# Minibinder variants against an Ascovirus HMG box protein

The starting design was a 90-residue, three-helix minibinder: GPYFLFDLDSESAREAAIVMQQVAQEIAELEEEKKEGKEISEEMETIIEAFYFLAEKFVKGVENMSEDDYEFFLFIFEEILEIVKEERAQ

Its target was an HMG box domain-containing protein from Ascovirus: MIAKSNSNNTMTALDGVHQINSLVTSVFSDSEHINEWLSLSKQRALNMILKRTMRIKNRRKRPIQPTAYNLFYKDQVPVLTKEFPNISCRDIMKEAARRWNYHKQYNPKYLLDNYNYRTERTSDK

Binder helix 1 lay along target Ile64, Asn70, Tyr73 and Met93. Helix 2 sat between two target surfaces, one around Trp37 and the other around Arg90 and Met93. Helix 3 covered the target's hydrophobic Ile20, Leu23 and Ile49 and formed salt bridges with its Arg52.

All structures and outcomes here were predicted by computation, and none was checked by experiment. Each variant carried mutations in the binder and was compared with the parent, the best design up to that point.

1. Y3R with E15Q left predicted binding about the same. In helix 1, Gln15 still rested against target Ile64 but lacked the glutamate's hydrogen bond to that residue's backbone, suggesting that the bond was dispensable. Loop position 3 made no consistent contact with either side chain. The starting design remained the parent.

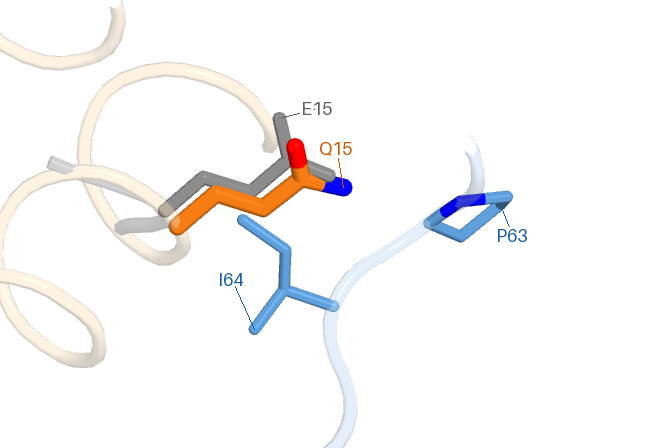
E15Q beside target Pro63 and Ile64, with the old side chain gray, the new one orange and target residues blue. These views use one predicted model apiece and draw its polar contacts as dashes; the text goes by what most predictions agree on, which may be fewer bonds.

2. F72N and E79Y together were computed to be roughly neutral. In helix 3, Asn72 only grazed target Gln19 and Ile20, which phenylalanine had covered. Tyr79 exchanged salt bridges with target Arg52 and Lys57 for packing against Ile49, Leu50 and Thr53, perhaps offsetting the losses.

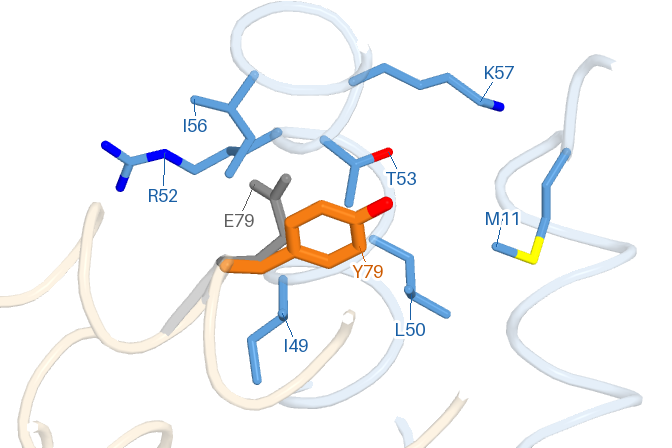
E79Y among target Ile49, Leu50, Arg52, Thr53 and Lys57.

3. Predicted binding was far weaker with Q21F, Q22D and E86N. Phe21 reached target Met93 but gave up a hydrogen bond to Asn70, while the binder's Asp22 kept its own. In helix 3, Asn86 lost the salt bridge to target Arg52. Either polar loss could have contributed.

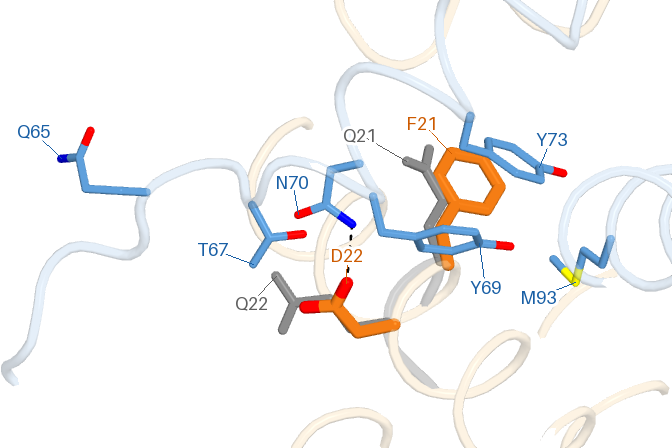
Q21F and Q22D near target Asn70, Tyr73 and Met93.

4. Computed binding went down with I18V, F58E and E79F. The smaller Val18 kept isoleucine's contacts, and Phe79 traded its salt bridges for packing against target Thr53. Position 58 had no regular target partner, so any cost there may have come from placing charge within the binder's fold.

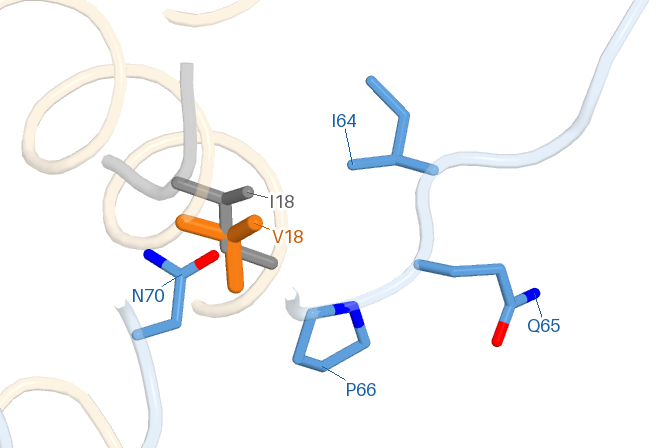
I18V beside target Ile64, Pro66 and Asn70.

5. Q25E, A50L and F72L hardly altered predicted affinity. Glu25 added a hydrogen bond to target Trp100, and Leu50 in helix 2 settled against target Trp37, Ala45 and Leu46. Leu72 preserved phenylalanine's contacts. Packing lost elsewhere, including binder Phe53 against target Lys42, may have balanced the additions.

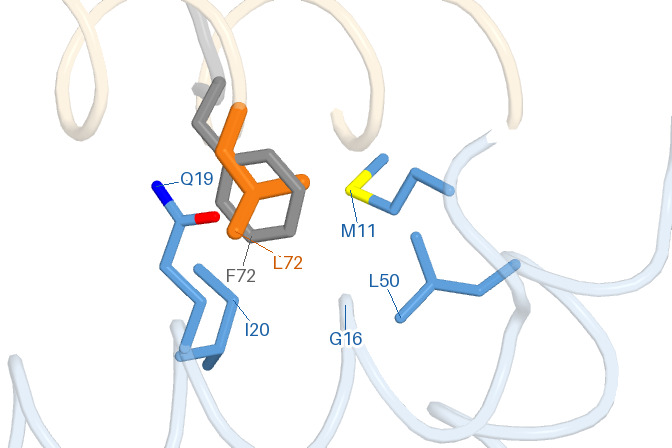
F72L facing target Gly16, Gln19 and Ile20.

6. The variant with E15V, Q21Y and E29Q was expected to be a much weaker binder. Helix 1 lost its hydrogen bonds to target Asn70 from positions 18, 21 and 22, as well as its bond to Ile64 and salt bridge to Lys104. The bulky tyrosine may have disturbed the polar network, although its effect was not isolated.

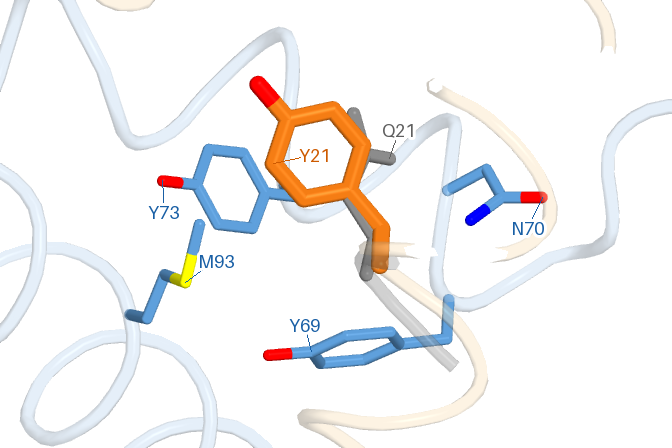
Q21Y near target Asn70, Tyr73 and Met93.

7. With E29L and E43S, computed binding held steady. Leu29 could not form the salt bridge to target Lys104, while Ser43 touched target Met48 as glutamate had. That bridge appeared to contribute little, as is common for ion pairs exposed to water.

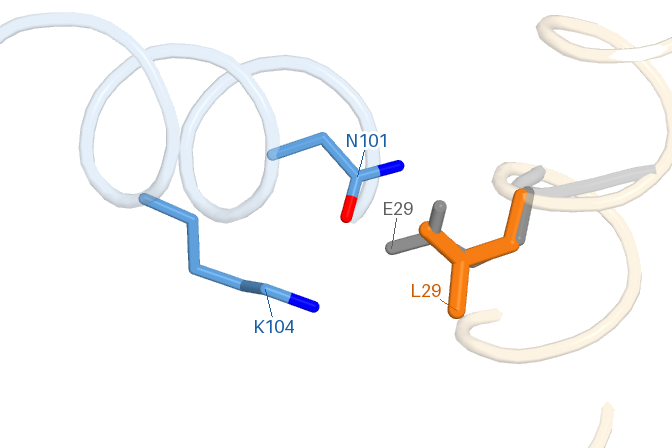
E29L beside target Asn101 and Lys104.

8. F6S plus E43F made little difference to predicted binding. Loop residue Ser6 hydrogen-bonded to target Lys74, and the binder's Phe4 took up packing against Lys74, Val77 and Pro78, possibly standing in for the missing ring. Phe43 retained the contact with target Met48.

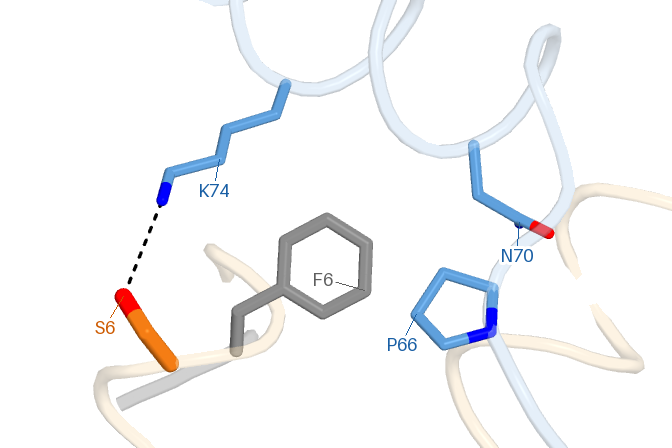
F6S near target Pro66, Asn70 and Lys74.

9. Predicted affinity was essentially unchanged by T46Y, F53T and F75W. In helix 2, Tyr46 lost target Ala45, and the small Thr53 kept only target Trp37. Trp75 reached target Lys57, and new contacts from binder Phe6 and Leu8 may also have compensated.

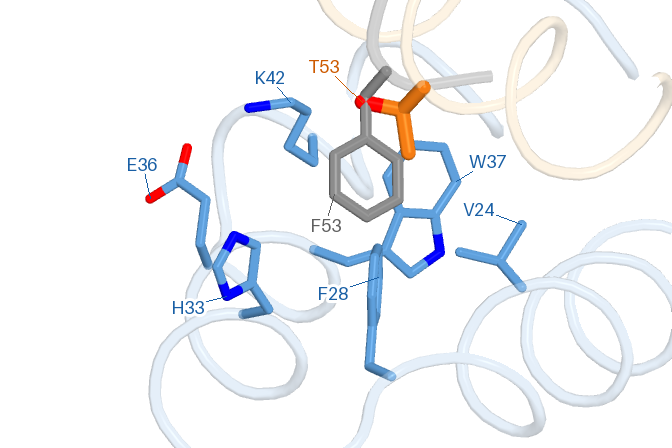
F53T beside target Glu36, Trp37 and Lys42.

10. F51G with I80Y was computed to be strongly unfavorable. The contacts did not explain so large an effect: Phe51 had only brushed target Met93, and Tyr80 still met target Ile49. Glycine might have destabilized helix 2, or tyrosine might have crowded a space suited to isoleucine.

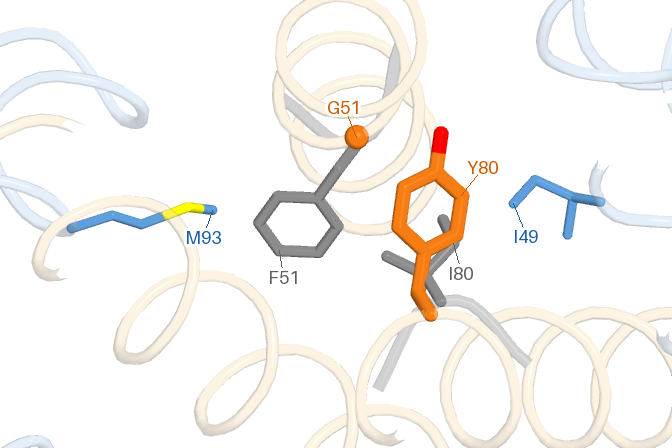
I80Y and F51G with target Ile49 and Met93.

11. Y52I and E79K lowered predicted affinity. Tyr52 in helix 2 had spanned target Arg90, Met93 and Lys94, whereas isoleucine reached only Arg90. Lys79 removed the salt bridges and brought positive charge near target Arg52 and Lys57. Both reduced packing and repulsion were plausible costs.

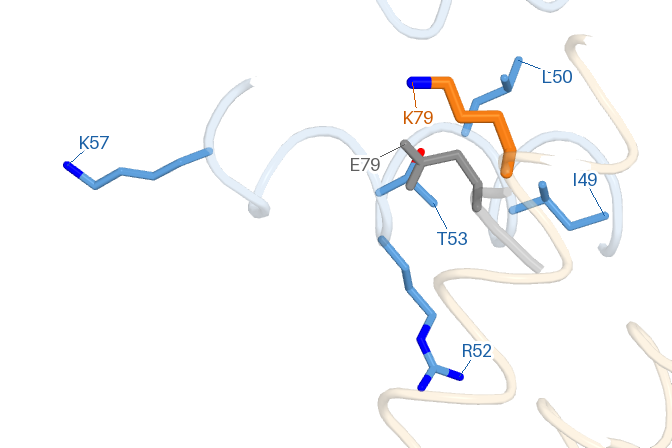
E79K near target Arg52, Thr53 and Lys57.

12. Predicted binding was stronger with F72L and F75D. Leu72 kept target Gln19 and Ile20, and Asp75 stayed against target Thr53. Binder Ala50, Phe53 and Ile76 gained contacts with target Trp37, Val24 and Ile20, respectively. Smaller side chains may have let the helices settle, and aspartate may have suited this basic stretch of the target. Both mutations were carried forward in the new parent.

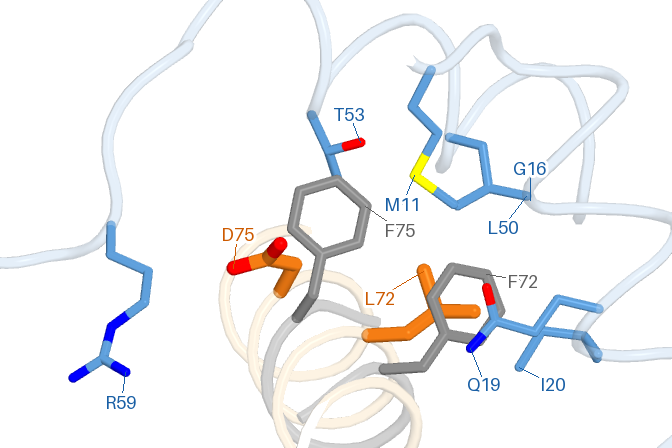
F72L and F75D near target Gln19, Ile20, Thr53 and Arg59.

13. Computed binding fell sharply with Y52Q, L72S and E79M. Gln52 lost the ring's packing around target Met93, Ser72 replaced hydrophobic contact with a hydrogen bond to target Gln19, and Met79 gave up the salt bridge to target Arg52. The binder also shifted on the target, further obscuring each mutation's share.

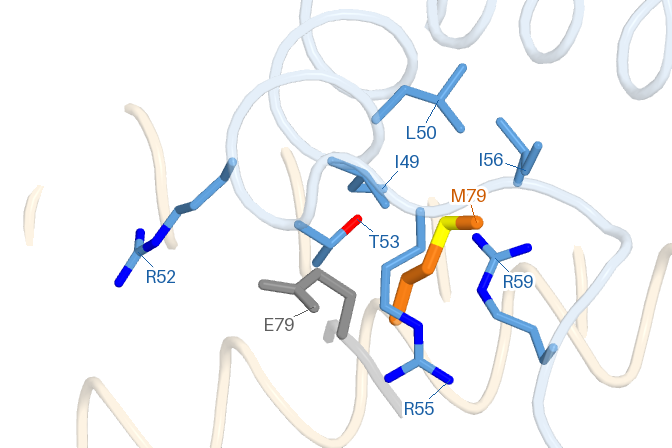
E79M among target Ile49, Leu50, Arg52 and Thr53.

14. Q25V, F53I and E79Y gave much lower predicted affinity. Val25 added packing, but Ile53 lost target Val24, Phe28 and His33, and Tyr79 lost the salt bridge to target Arg52. Positions 53 and 79 had each tolerated replacement earlier, so the cost may have depended on this combination or this parent.

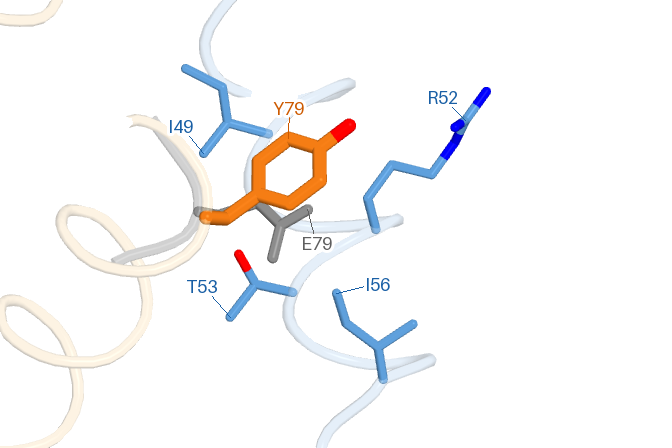
E79Y beside target Ile49, Arg52 and Ile56.

15. E71A, E78N and I83L were expected to leave binding much as it was. In helix 3, Leu83 preserved packing against target Met48 and Arg52, and position 71 remained without a steady partner. Asn78 lost a salt bridge to target Arg60, apparently at little cost.

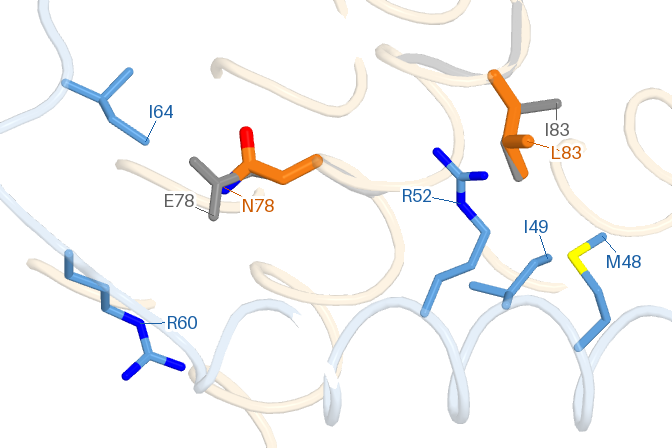
I83L and E78N with target Met48, Arg52 and Arg60.

16. Together, Q21P, D69N and L72F were computed to be unfavorable. Pro21 lost the hydrogen bond to target Asn70, and Asn69 lost one to target Gln19. Proline may also have distorted helix 1. The restored Phe72 made broader contact, reaching target Met11 and Gly16, without rescuing the variant.

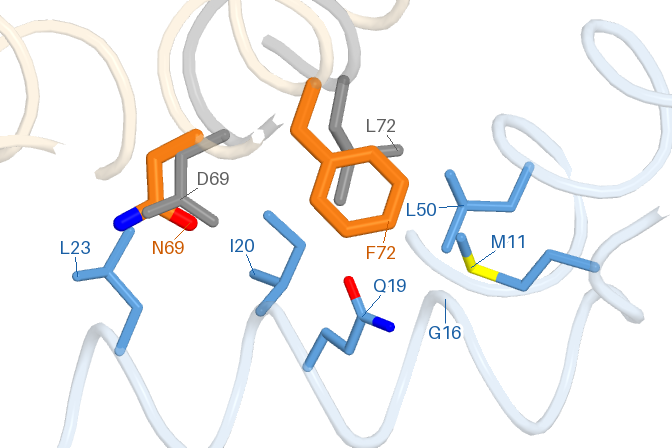
L72F and D69N near target Met11, Gln19, Ile20 and Leu23.

17. I18N with D68E weakened predicted binding. Asn18 kept the backbone hydrogen bond to target Asn70 but no longer lay against Pro66, while position 68 only skimmed target Gln19 before and after. Lost hydrophobic packing in helix 1 seemed the likelier cause.

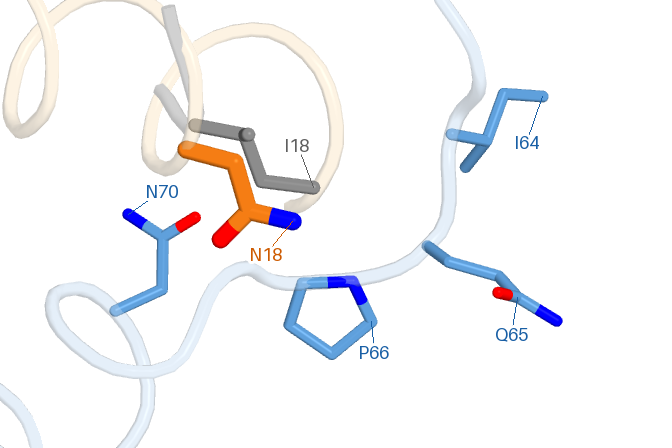
I18N beside target Ile64, Pro66 and Asn70.

18. Computed binding stayed about level with Q25E and T46I. Glu25 again hydrogen-bonded to target Trp100, and Ile46 met target Ser41 as threonine had. The new bond may only have repaid the cost of stripping water from a charged group.

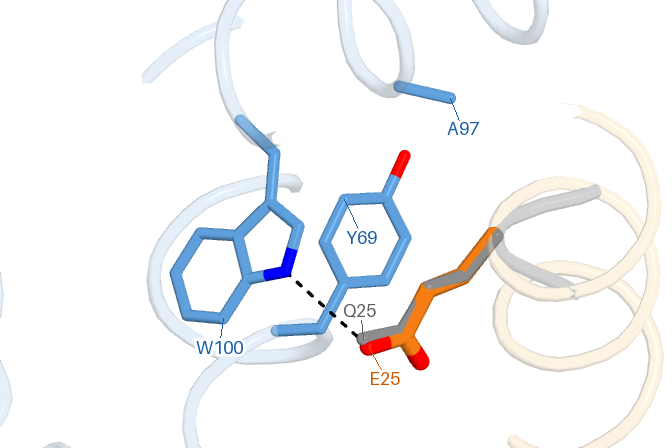
Q25E near target Tyr69, Ala97 and Trp100.

19. Predicted affinity was higher with E11F, K57L and E71L. In helix 2, Leu57 extended lysine's packing against target Val24 and Phe28 to include Leu23 and Val27, and binder Glu56 gained a hydrogen bond to target His33. Phe11 and Leu71 made no lasting target contact, so leucine's fit to this hydrophobic patch was the likeliest explanation, though it was not tested alone. All three mutations were kept.

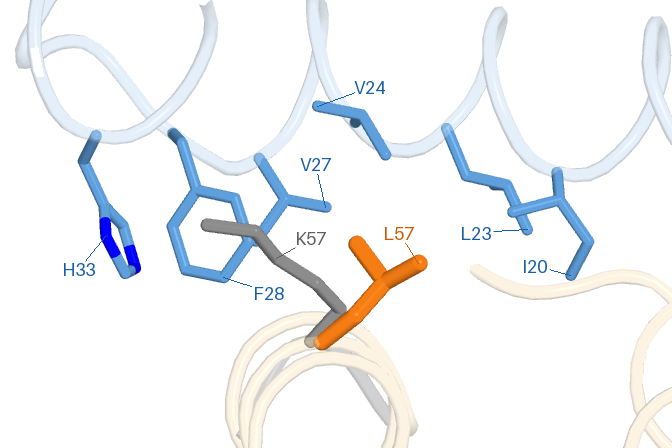
K57L facing target Leu23, Val24, Val27 and Phe28.

Variant 19 was the best design overall, with predicted binding far stronger than the starting design's. It carried E11F, K57L, E71L, F72L and F75D: GPYFLFDLDSFSAREAAIVMQQVAQEIAELEEEKKEGKEISEEMETIIEAFYFLAELFVKGVENMSEDDYLLFLDIFEEILEIVKEERAQ

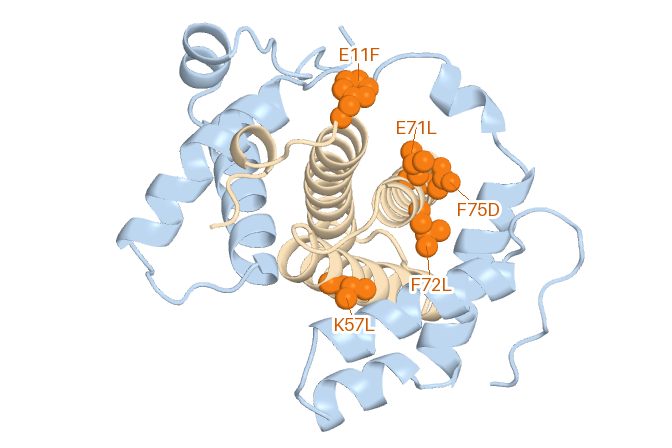
The final complex, with the target pale blue, the binder pale orange and side chains that differ from the start as orange spheres.

For this target, the predictions favored hydrophobic coverage of the surface from Ile20 to Trp37. The binder supplied it through Leu57 and Leu72, supported by Phe53, Leu54, Phe73 and Ile76. They also favored an aromatic Tyr52 across target Arg90, Met93 and Lys94, a hydrophobic Ile18 against target Pro66, and a hydrogen-bonding Gln21 at target Asn70. Acidic residues at binder positions 75, 79 and 86 appeared to suit the basic region around target Arg52, although tyrosine at 79 was tolerated once.

The predictions argued against rings or proline at binder position 21, smaller or polar residues at 18, loss of the ring at 52, positive charge at 79, and glycine at 51 paired with tyrosine at 80. Adding a hydrogen bond to target Trp100 or removing salt bridges to its Lys104 or Arg60 seemed to matter little. Because every variant combined mutations, these preferences for individual positions remained inferences.